Interviewer: A tyrosine sits on a loop in an otherwise helical site on our target, the antitoxin component of a bacterial toxin-antitoxin system.

The target sequence is: MADEVLINKAATIERCVARAREEYGKNPETFASDFTRQDAAILNIQRACEAALDMGQHLIRRERLGVPQSARDVFDLLARGGWITMAMAAKLKPIVGFRNIAVHDYQTLQLPITIAIITTHLDDLLDYPQTILRRDGQGTEA

Our starting minibinder, 63 residues long, is: NEEKEIIKEIIIEIIEALAKINKALRKEKKEEEDEEEKEKIQEYIEIVADFILIAFDLWDELQ

Predicted starting complex, target first:
């Protein structure tokens, strides 16, 4: 039986990653001066991160993998439970930490970190839900 | 403590410097006509972006 929470969160991540990639890709050379596209990309990365955490927290409760002590701890618990690799967890932690950068004193860092995520780590965000759904489908097909 | 705040400020400066490097690399990639050289520049952009995220990860852990 398919887990609809996992499926719905995966779809949210995929849609948000696609939107963030689209906004940057329209014209990468002008992204840094286009505040509307920046806002759209940032919002979608934040939504993907929230969906990734929600997905992980749901799975942690379902599988009784422990009690996360922080948002970053979610990925460590999933990796210890064999749902994602330790390498994937390490890549996801700083991406999810992106949510914390909205501290007013450091808003100017948001742009270079946004570009770094878009150009190097959107596939990591996509691989995460696919990895979980693949393993979940294997367990439910037996 | 005061040393932890100094370290966090230095990390911010590193991220800003890495962002400047990537801005320059993206301009160089735009001006390059050879597709093989463009791809090599893109690889450097990705390496620098990874350093930005590593530095940010450290900054976040020091919060």
């Amino acid at each position: 039986m398919a887990d609809e929470v996992l499926i719905n969160k995966a779809a949210t991540i995929e849609r948000c990653v696609a939107r963030a990639r689209e906004e940057y890709g329209k014209n990468p050379e002008t992204f840094a001066s286009d505040f509307t596209r920046q806002d759209a990309a940032i919002l979608n990365i934040q939504r993907a991160c929230e969906a990734a955490l929600d997905m992980g927290q749901h799975l942690i409760r379902r599988e009784r993998l422990g009690v996360p002590q922080s948002a970053r701890d979610v990925f460590d618990l999933l990796a210890r439970g064999g749902w994602i690799t330790m390498a994937m967890a390490a890549k996801l932690k700083p991406i999810v930490g992106f949510r914390n950068i909205a501290v007013h004193d450091y808003q100017t860092l948001q742009l270079p970190i946004t570009i770094a995520i878009i150009t190097t780590h959107l596939d990591d965000l996509l691989d995460y839900p696919q990895t979980i759904l693949r393993r979940d489908g294997q367990g439910t097909e037996a | 403590n005061e040393e932890k705040e100094i370290i966090k400020e230095i990390i911010i400066e590193i991220i800003e410097a890495l962002a400047k490097i990537n801005k320059a690399l993206r301009k160089e990639k735009k001006e390059e006509e050879d597709e093989e050289e463009k791809e090599k520049i893109q690889e450097y952009i990705e390496i620098v972006a990874d350093f930005i995220l590593i530095a940010f990860d450290l900054w976040d852990e020091l919060q």

How do they meet?

Designer: The structures and binding outcomes here are all computed predictions, not measurements. That tyrosine is the target's Y106, touched by the binder's I12 and W59. Binder helix 1 also lies against target L109 and P112, while helix 2 crosses a largely nonpolar surface running from T120 and H121 toward R72.

Interviewer: For the first round, is the binder change I12->L + E16->R + L53->H favourable or unfavourable?

Designer: Strongly unfavourable, by prediction. Originally I12 rests on target Y106 and L109, E16 grazes T108, and L53 sits against A116, I117 and H121. The variant cannot be placed reliably. Polar histidine may suit that greasy patch poorly, but the changes cannot be separated. The start remains the running best.

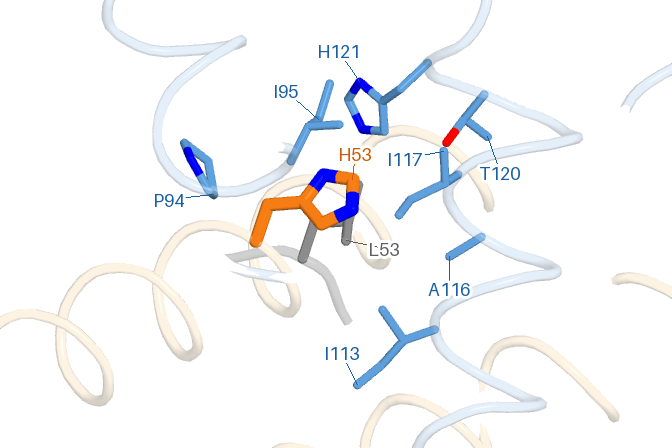
L53->H near target A116, I117 and H121, with the old side chain gray, the new one orange and target residues blue. Dashes in these pictures mark polar contacts in a single prediction; a bond that most other predictions lack is treated as absent in the text.

Interviewer: Would you expect F56->M + D57->L to help the binder engage?

Designer: No, it should hinder engagement, so it is dropped. On helix 2, F56 nestles against target G97, F98, I101 and I113, while D57 touches P94 and forms a salt bridge with R72. No dependable arrangement emerges for the variant. Losing the ring, the charge or both could be responsible.

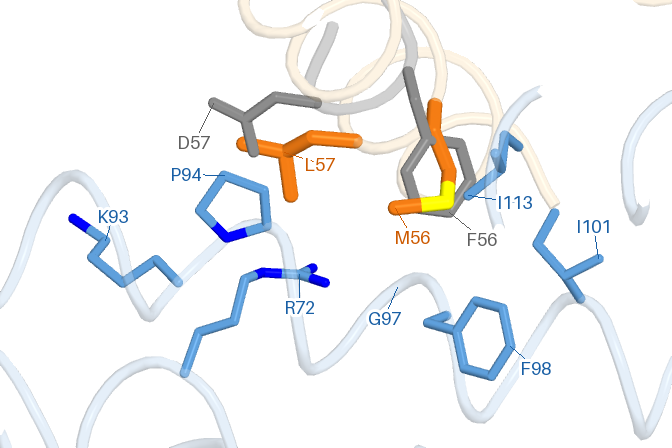
F56->M + D57->L beside target R72, P94, F98 and I101.

Interviewer: Is D50->N expected to keep, gain or lose binding?

Designer: It is likely to gain binding, and becomes the running best. Both side chains hydrogen-bond from helix 2 to target H121, so the contacts alone don't explain the gain. Perhaps a neutral amide is cheaper to withdraw from water than a carboxylate.

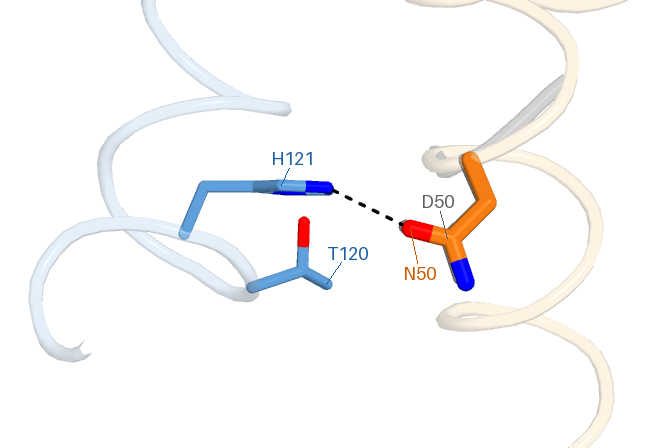
D50->N beside target T120 and H121.

Interviewer: How would F56->Q + D57->I alter engagement?

Designer: It weakens predicted engagement and is not kept. Again the ring against target F98 and its neighbours goes, along with the acid facing R72, and the binder's placement becomes uncertain. Glutamine seems a poor match for a nonpolar surface, and isoleucine cannot form a salt bridge.

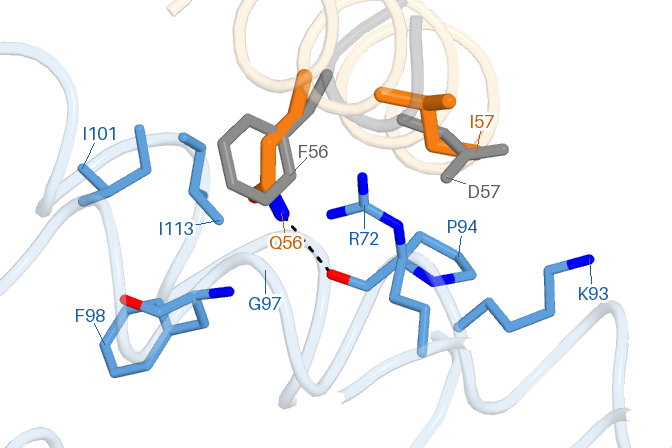
F56->Q + D57->I near target R72, F98, I101 and I113.

Interviewer: What's the verdict on I12->A?

Designer: Favourable: modelled binding improves, and A12 joins N50 in the running best. Alanine still reaches target Y106 and L109 from helix 1, as isoleucine does. The smaller side chain may let the helix settle more comfortably there.

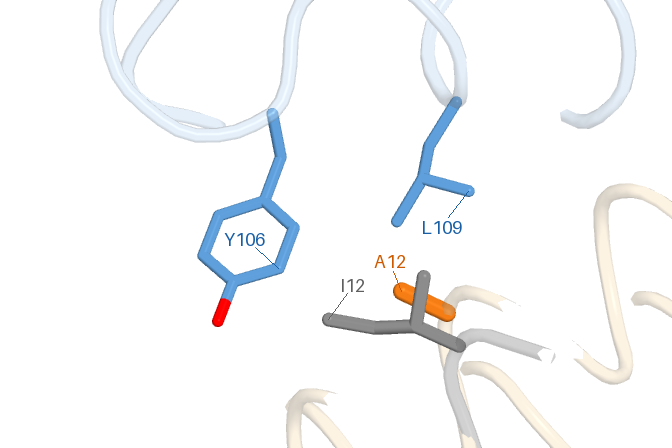
I12->A against target Y106 and L109.

Interviewer: Tell me whether A12->T + D57->K is favourable for binding.

Designer: It is predicted to be very unfavourable, and is discarded. Threonine adds a polar branch where A12 meets target Y106 and L109, and lysine reverses the charge that pairs with R72. Repulsion is plausible, but there is no trustworthy complex to inspect, and either change could contribute.

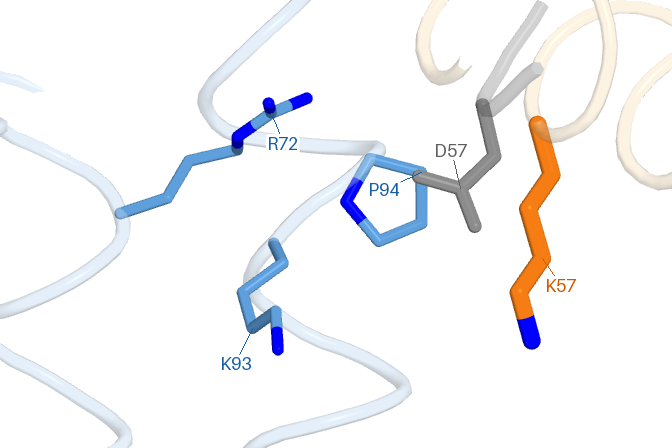
D57->K near target R72, K93 and P94.

Interviewer: Should E16->Y + A19->F + D60->V help engagement?

Designer: No, it should hinder it greatly, so the running best stands. Position 16 trades a hydrogen bond to target T108 for contact with P112, and position 19 spreads from P112 onto L111 and I115. On helix 2, V60 loses the salt bridge to R72 and finds no stable partner. Binder I52 and E61 also lose packing. The added bulk may shift the binder, or the missing acid may dominate.

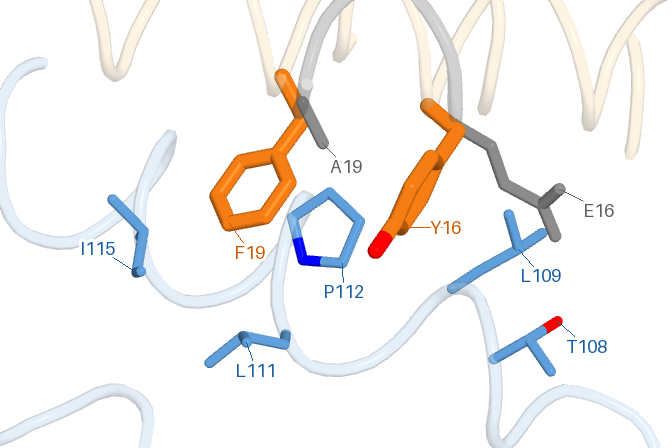
A19->F + E16->Y beside target T108, L111, P112 and I115.

Interviewer: Would K30->H + E46->I + E61->P keep, gain or lose binding?

Designer: It is likely to lose a great deal, and is set aside. In the running best, K30 and E61 form salt bridges with target E29 and R72 respectively, and E46 leans on T120. The variant has no convincing placement. It removes charges from both bridges, and proline may also distort the end of helix 2.

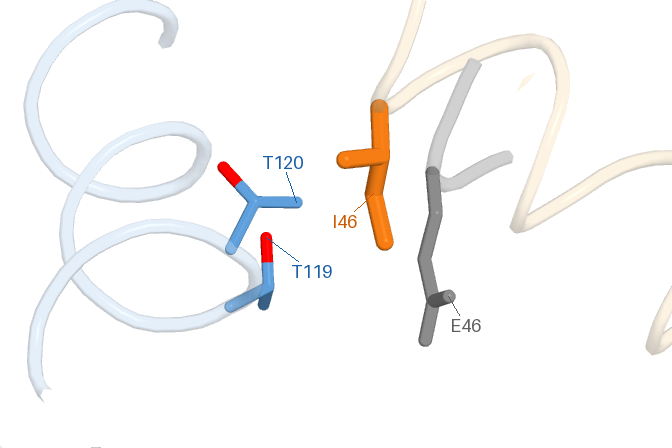
E46->I near target T119 and T120, with the variant laid onto the earlier design's pose.

Interviewer: What would E61->Q alone do to engagement?

Designer: It weakens computed engagement, so E61 stays. Glutamine still lies against target R72 but cannot make the salt bridge, which suggests the charge is useful in this design.

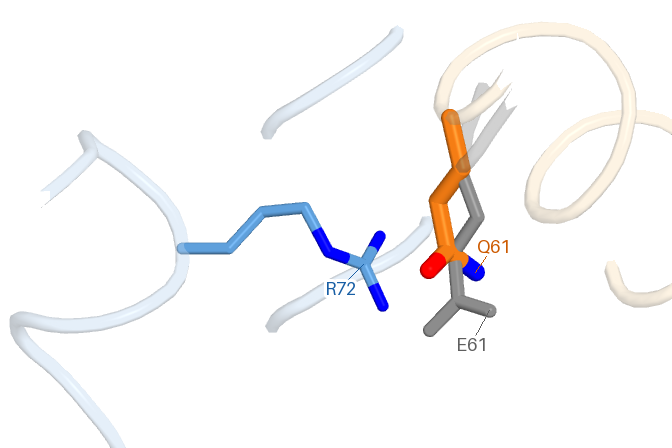
E61->Q beside target R72.

Interviewer: What's the verdict on E16->L + L53->M?

Designer: Favourable, with better predicted binding, and both changes enter the running best. Position 16 exchanges its hydrogen bond to target T108 for nonpolar contact with L109. M53 keeps leucine's partners, A116, I117 and H121, and also reaches P94, I95 and I113. Elsewhere, binder R26 and Q63 gain hydrogen bonds to target Y24 and H104, while binder I52 and E61 lose packing. Flexible methionine may fill the patch better, though neither change is tested alone.

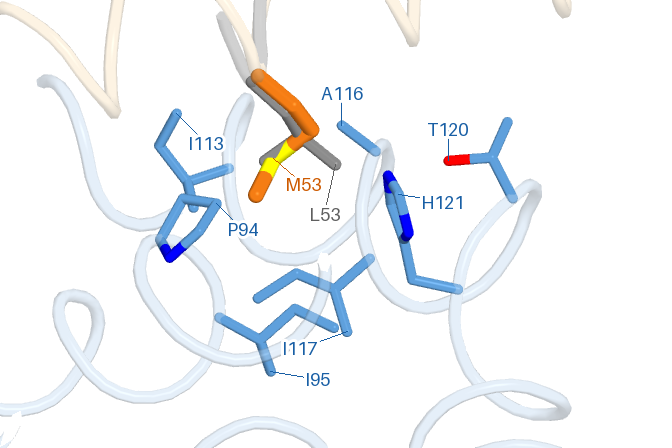
L53->M among target P94, I95, I113, A116, I117 and H121.

Interviewer: Is L16->I favourable or unfavourable?

Designer: Strongly unfavourable in the prediction, so leucine stays. Both isomers touch target L109. However, binder A12 loses contact with Y106, and the hydrogen bonds from R26 and Q63 disappear, although N50 regains its bond to target H121. Isoleucine branches nearer the backbone, which may disturb how helix 1 sits.

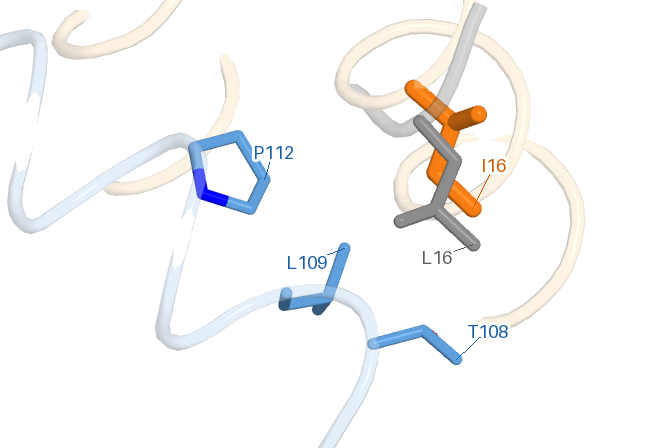
L16->I beside target T108, L109 and P112.

Interviewer: Would you expect F56->G to help?

Designer: No, it should severely hinder engagement, and F56 is retained. The ring covers target P94, G97, F98, I101 and I113, whereas glycine only skims I101 and I113. New contacts from binder N50, I52 and W59 evidently don't compensate. This round isolates position 56: glycine probably leaves a cavity and may loosen the helix.

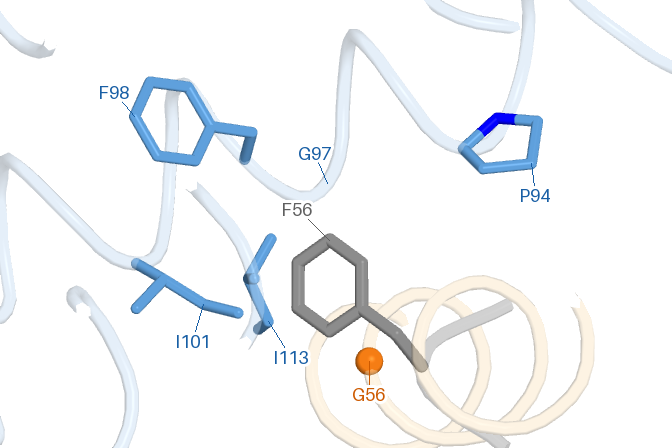
F56->G among target P94, G97, F98, I101 and I113.

Interviewer: Is A19->G expected to keep, gain or lose binding?

Designer: It is likely to keep it, which leaves the running best unchanged. Alanine rests on target P112, which glycine hardly reaches. Binder A49 and I52 gain packing while R26 and Q63 lose hydrogen bonds, so either the methyl matters little or these shifts balance out.

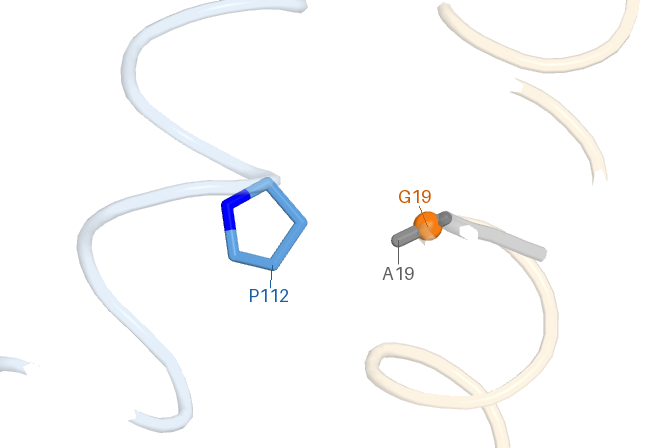
A19->G beside target P112.

Interviewer: How would E28->A + K30->R + E61->Q affect engagement?

Designer: It strengthens modelled engagement and becomes the running best. Position 28 has no lasting target contact either way. K30 by now only touches target E29, whereas R30 also forms a salt bridge with it. Q61 gives up the bridge to R72 but stays against it, and binder R26 loses its bond to Y24. Since E61->Q alone is unfavourable in an earlier design, the other changes may outweigh it, or its cost may differ here.

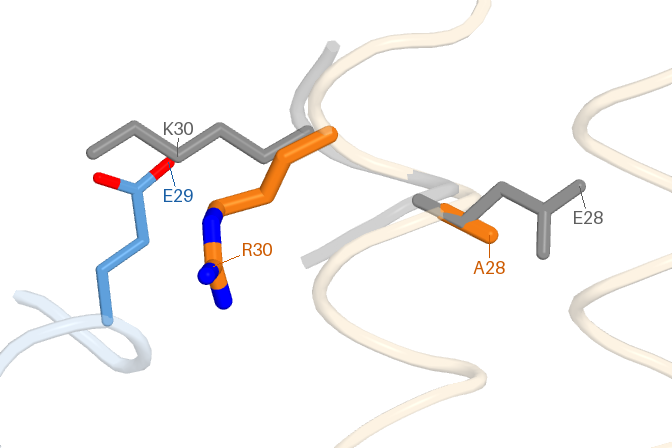
K30->R + E28->A with target E29.

Interviewer: What's the verdict on K8->R?

Designer: Neutral. Predicted binding is about the same, and K8 stays. Lysine lies against target Y106 from helix 1, while arginine just brushes it. Binder W59 gains contact with I101, which might offset that.

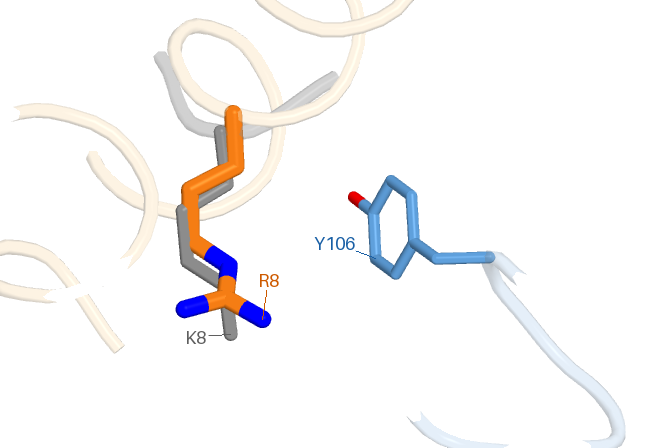
K8->R beside target Y106.

Interviewer: Is D60->N favourable or unfavourable for binding?

Designer: It is computed to be unfavourable, and is not carried forward. Asparagine keeps the hydrogen bond to target N100 and touches G97, but loses the salt bridge to R72. Binder L16 and F56 also slip off T108 and P94 respectively. Because the two side chains are so alike in shape, charge is the likely difference.

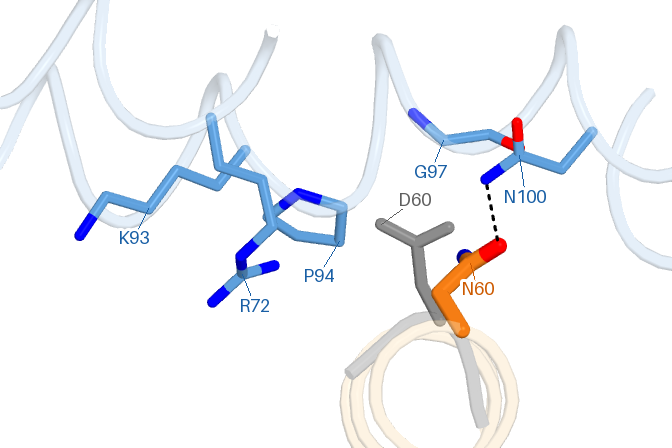
D60->N near target R72, G97 and N100.

Interviewer: Would A49->Q + F56->Y help the binder engage?

Designer: No, it should hinder engagement, so neither is adopted. On helix 2, Q49 keeps alanine's contacts with target A116 and T120 and adds a hydrogen bond to T119. Y56 still meets P94, I101 and I113, and now hydrogen-bonds to the backbone of P94, G97 and F98. Yet binder M53 loses P94 and I95, and E46 loses T120. The new polar bonds may not repay the disturbed packing.

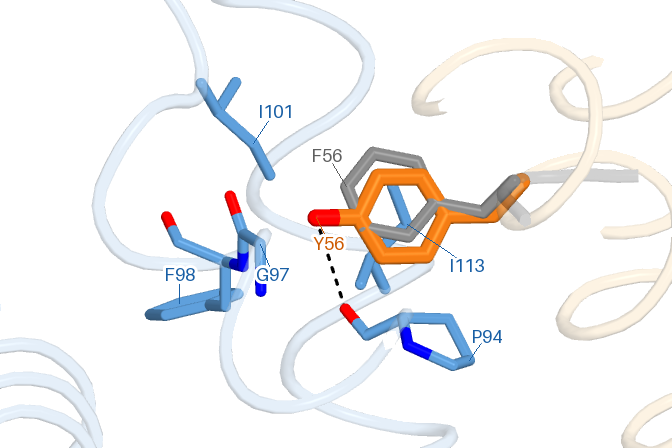
F56->Y among target P94, G97, F98, I101 and I113.

Interviewer: Should E2->I + R26->L + D60->N keep, gain or lose binding?

Designer: It is likely to lose binding, and the running best holds. Position 2 has no consistent target partner, and position 26 only grazes Y24 and I115, plus T119 as leucine. N60 loses the bridge to R72 and is left with faint contact to G97 and N100. Binder E5 and K8 also let go of Y106, and M53 of A116. The result fits D60->N alone, though the other changes may contribute.

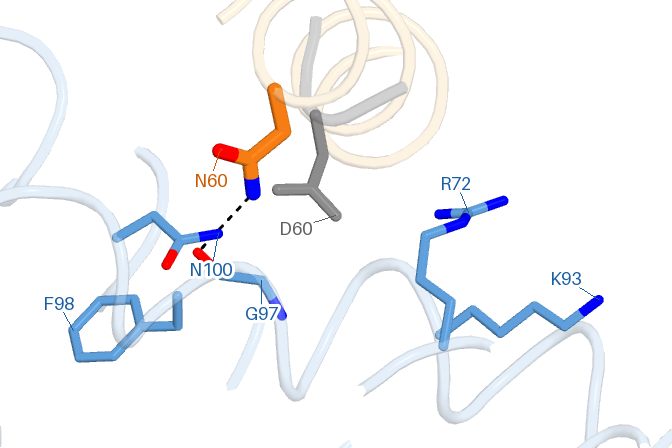
D60->N beside target R72, G97, F98 and N100.

Interviewer: Which design comes out best overall?

Designer: The one carrying I12->A + E16->L + E28->A + K30->R + D50->N + L53->M + E61->Q. Its predicted binding is far better than the start's, and its interface is modelled with confidence.

Its sequence is: NEEKEIIKEIIAEIILALAKINKALRKAKREEEDEEEKEKIQEYIEIVANFIMIAFDLWDQLQ

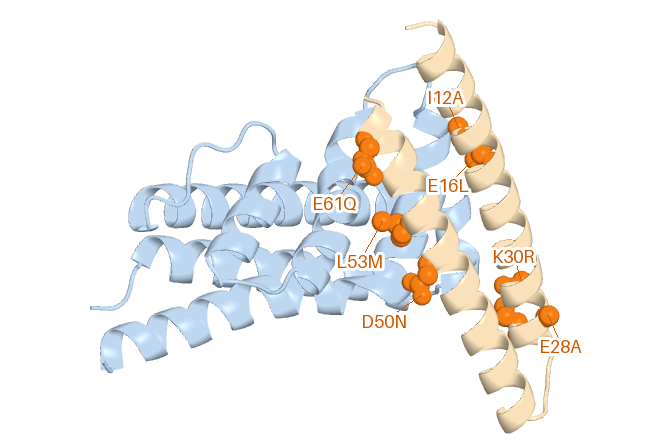
The whole final complex, with the target pale blue, the binder pale orange and side chains that differ from the start as orange spheres.

Interviewer: So what does this target want from a binder?

Designer: The predictions favour a nonpolar core on helix 2, with phenylalanine at 56 against target F98, I101 and I113, and methionine at 53 reaching from P94 to H121. Beside it they favour acids facing target R72, most clearly D60 and probably D57, while 61 can be glutamine in some combinations. A neutral amide at 50 suits target H121.

On helix 1, they favour small alanine at 12 against target Y106 and L109, leucine at 16 against L109, and a small residue at 19 over P112. Arginine at 30 pairs with target E29, although its benefit, like that of M53, appears only alongside other changes.

They argue against removing the ring at 56, neutralising 60 or putting isoleucine at 16. Less directly, the combined changes warn against histidine at 53, polar groups at 56, a positive charge at 57, and bulky aromatics at 16 and 19.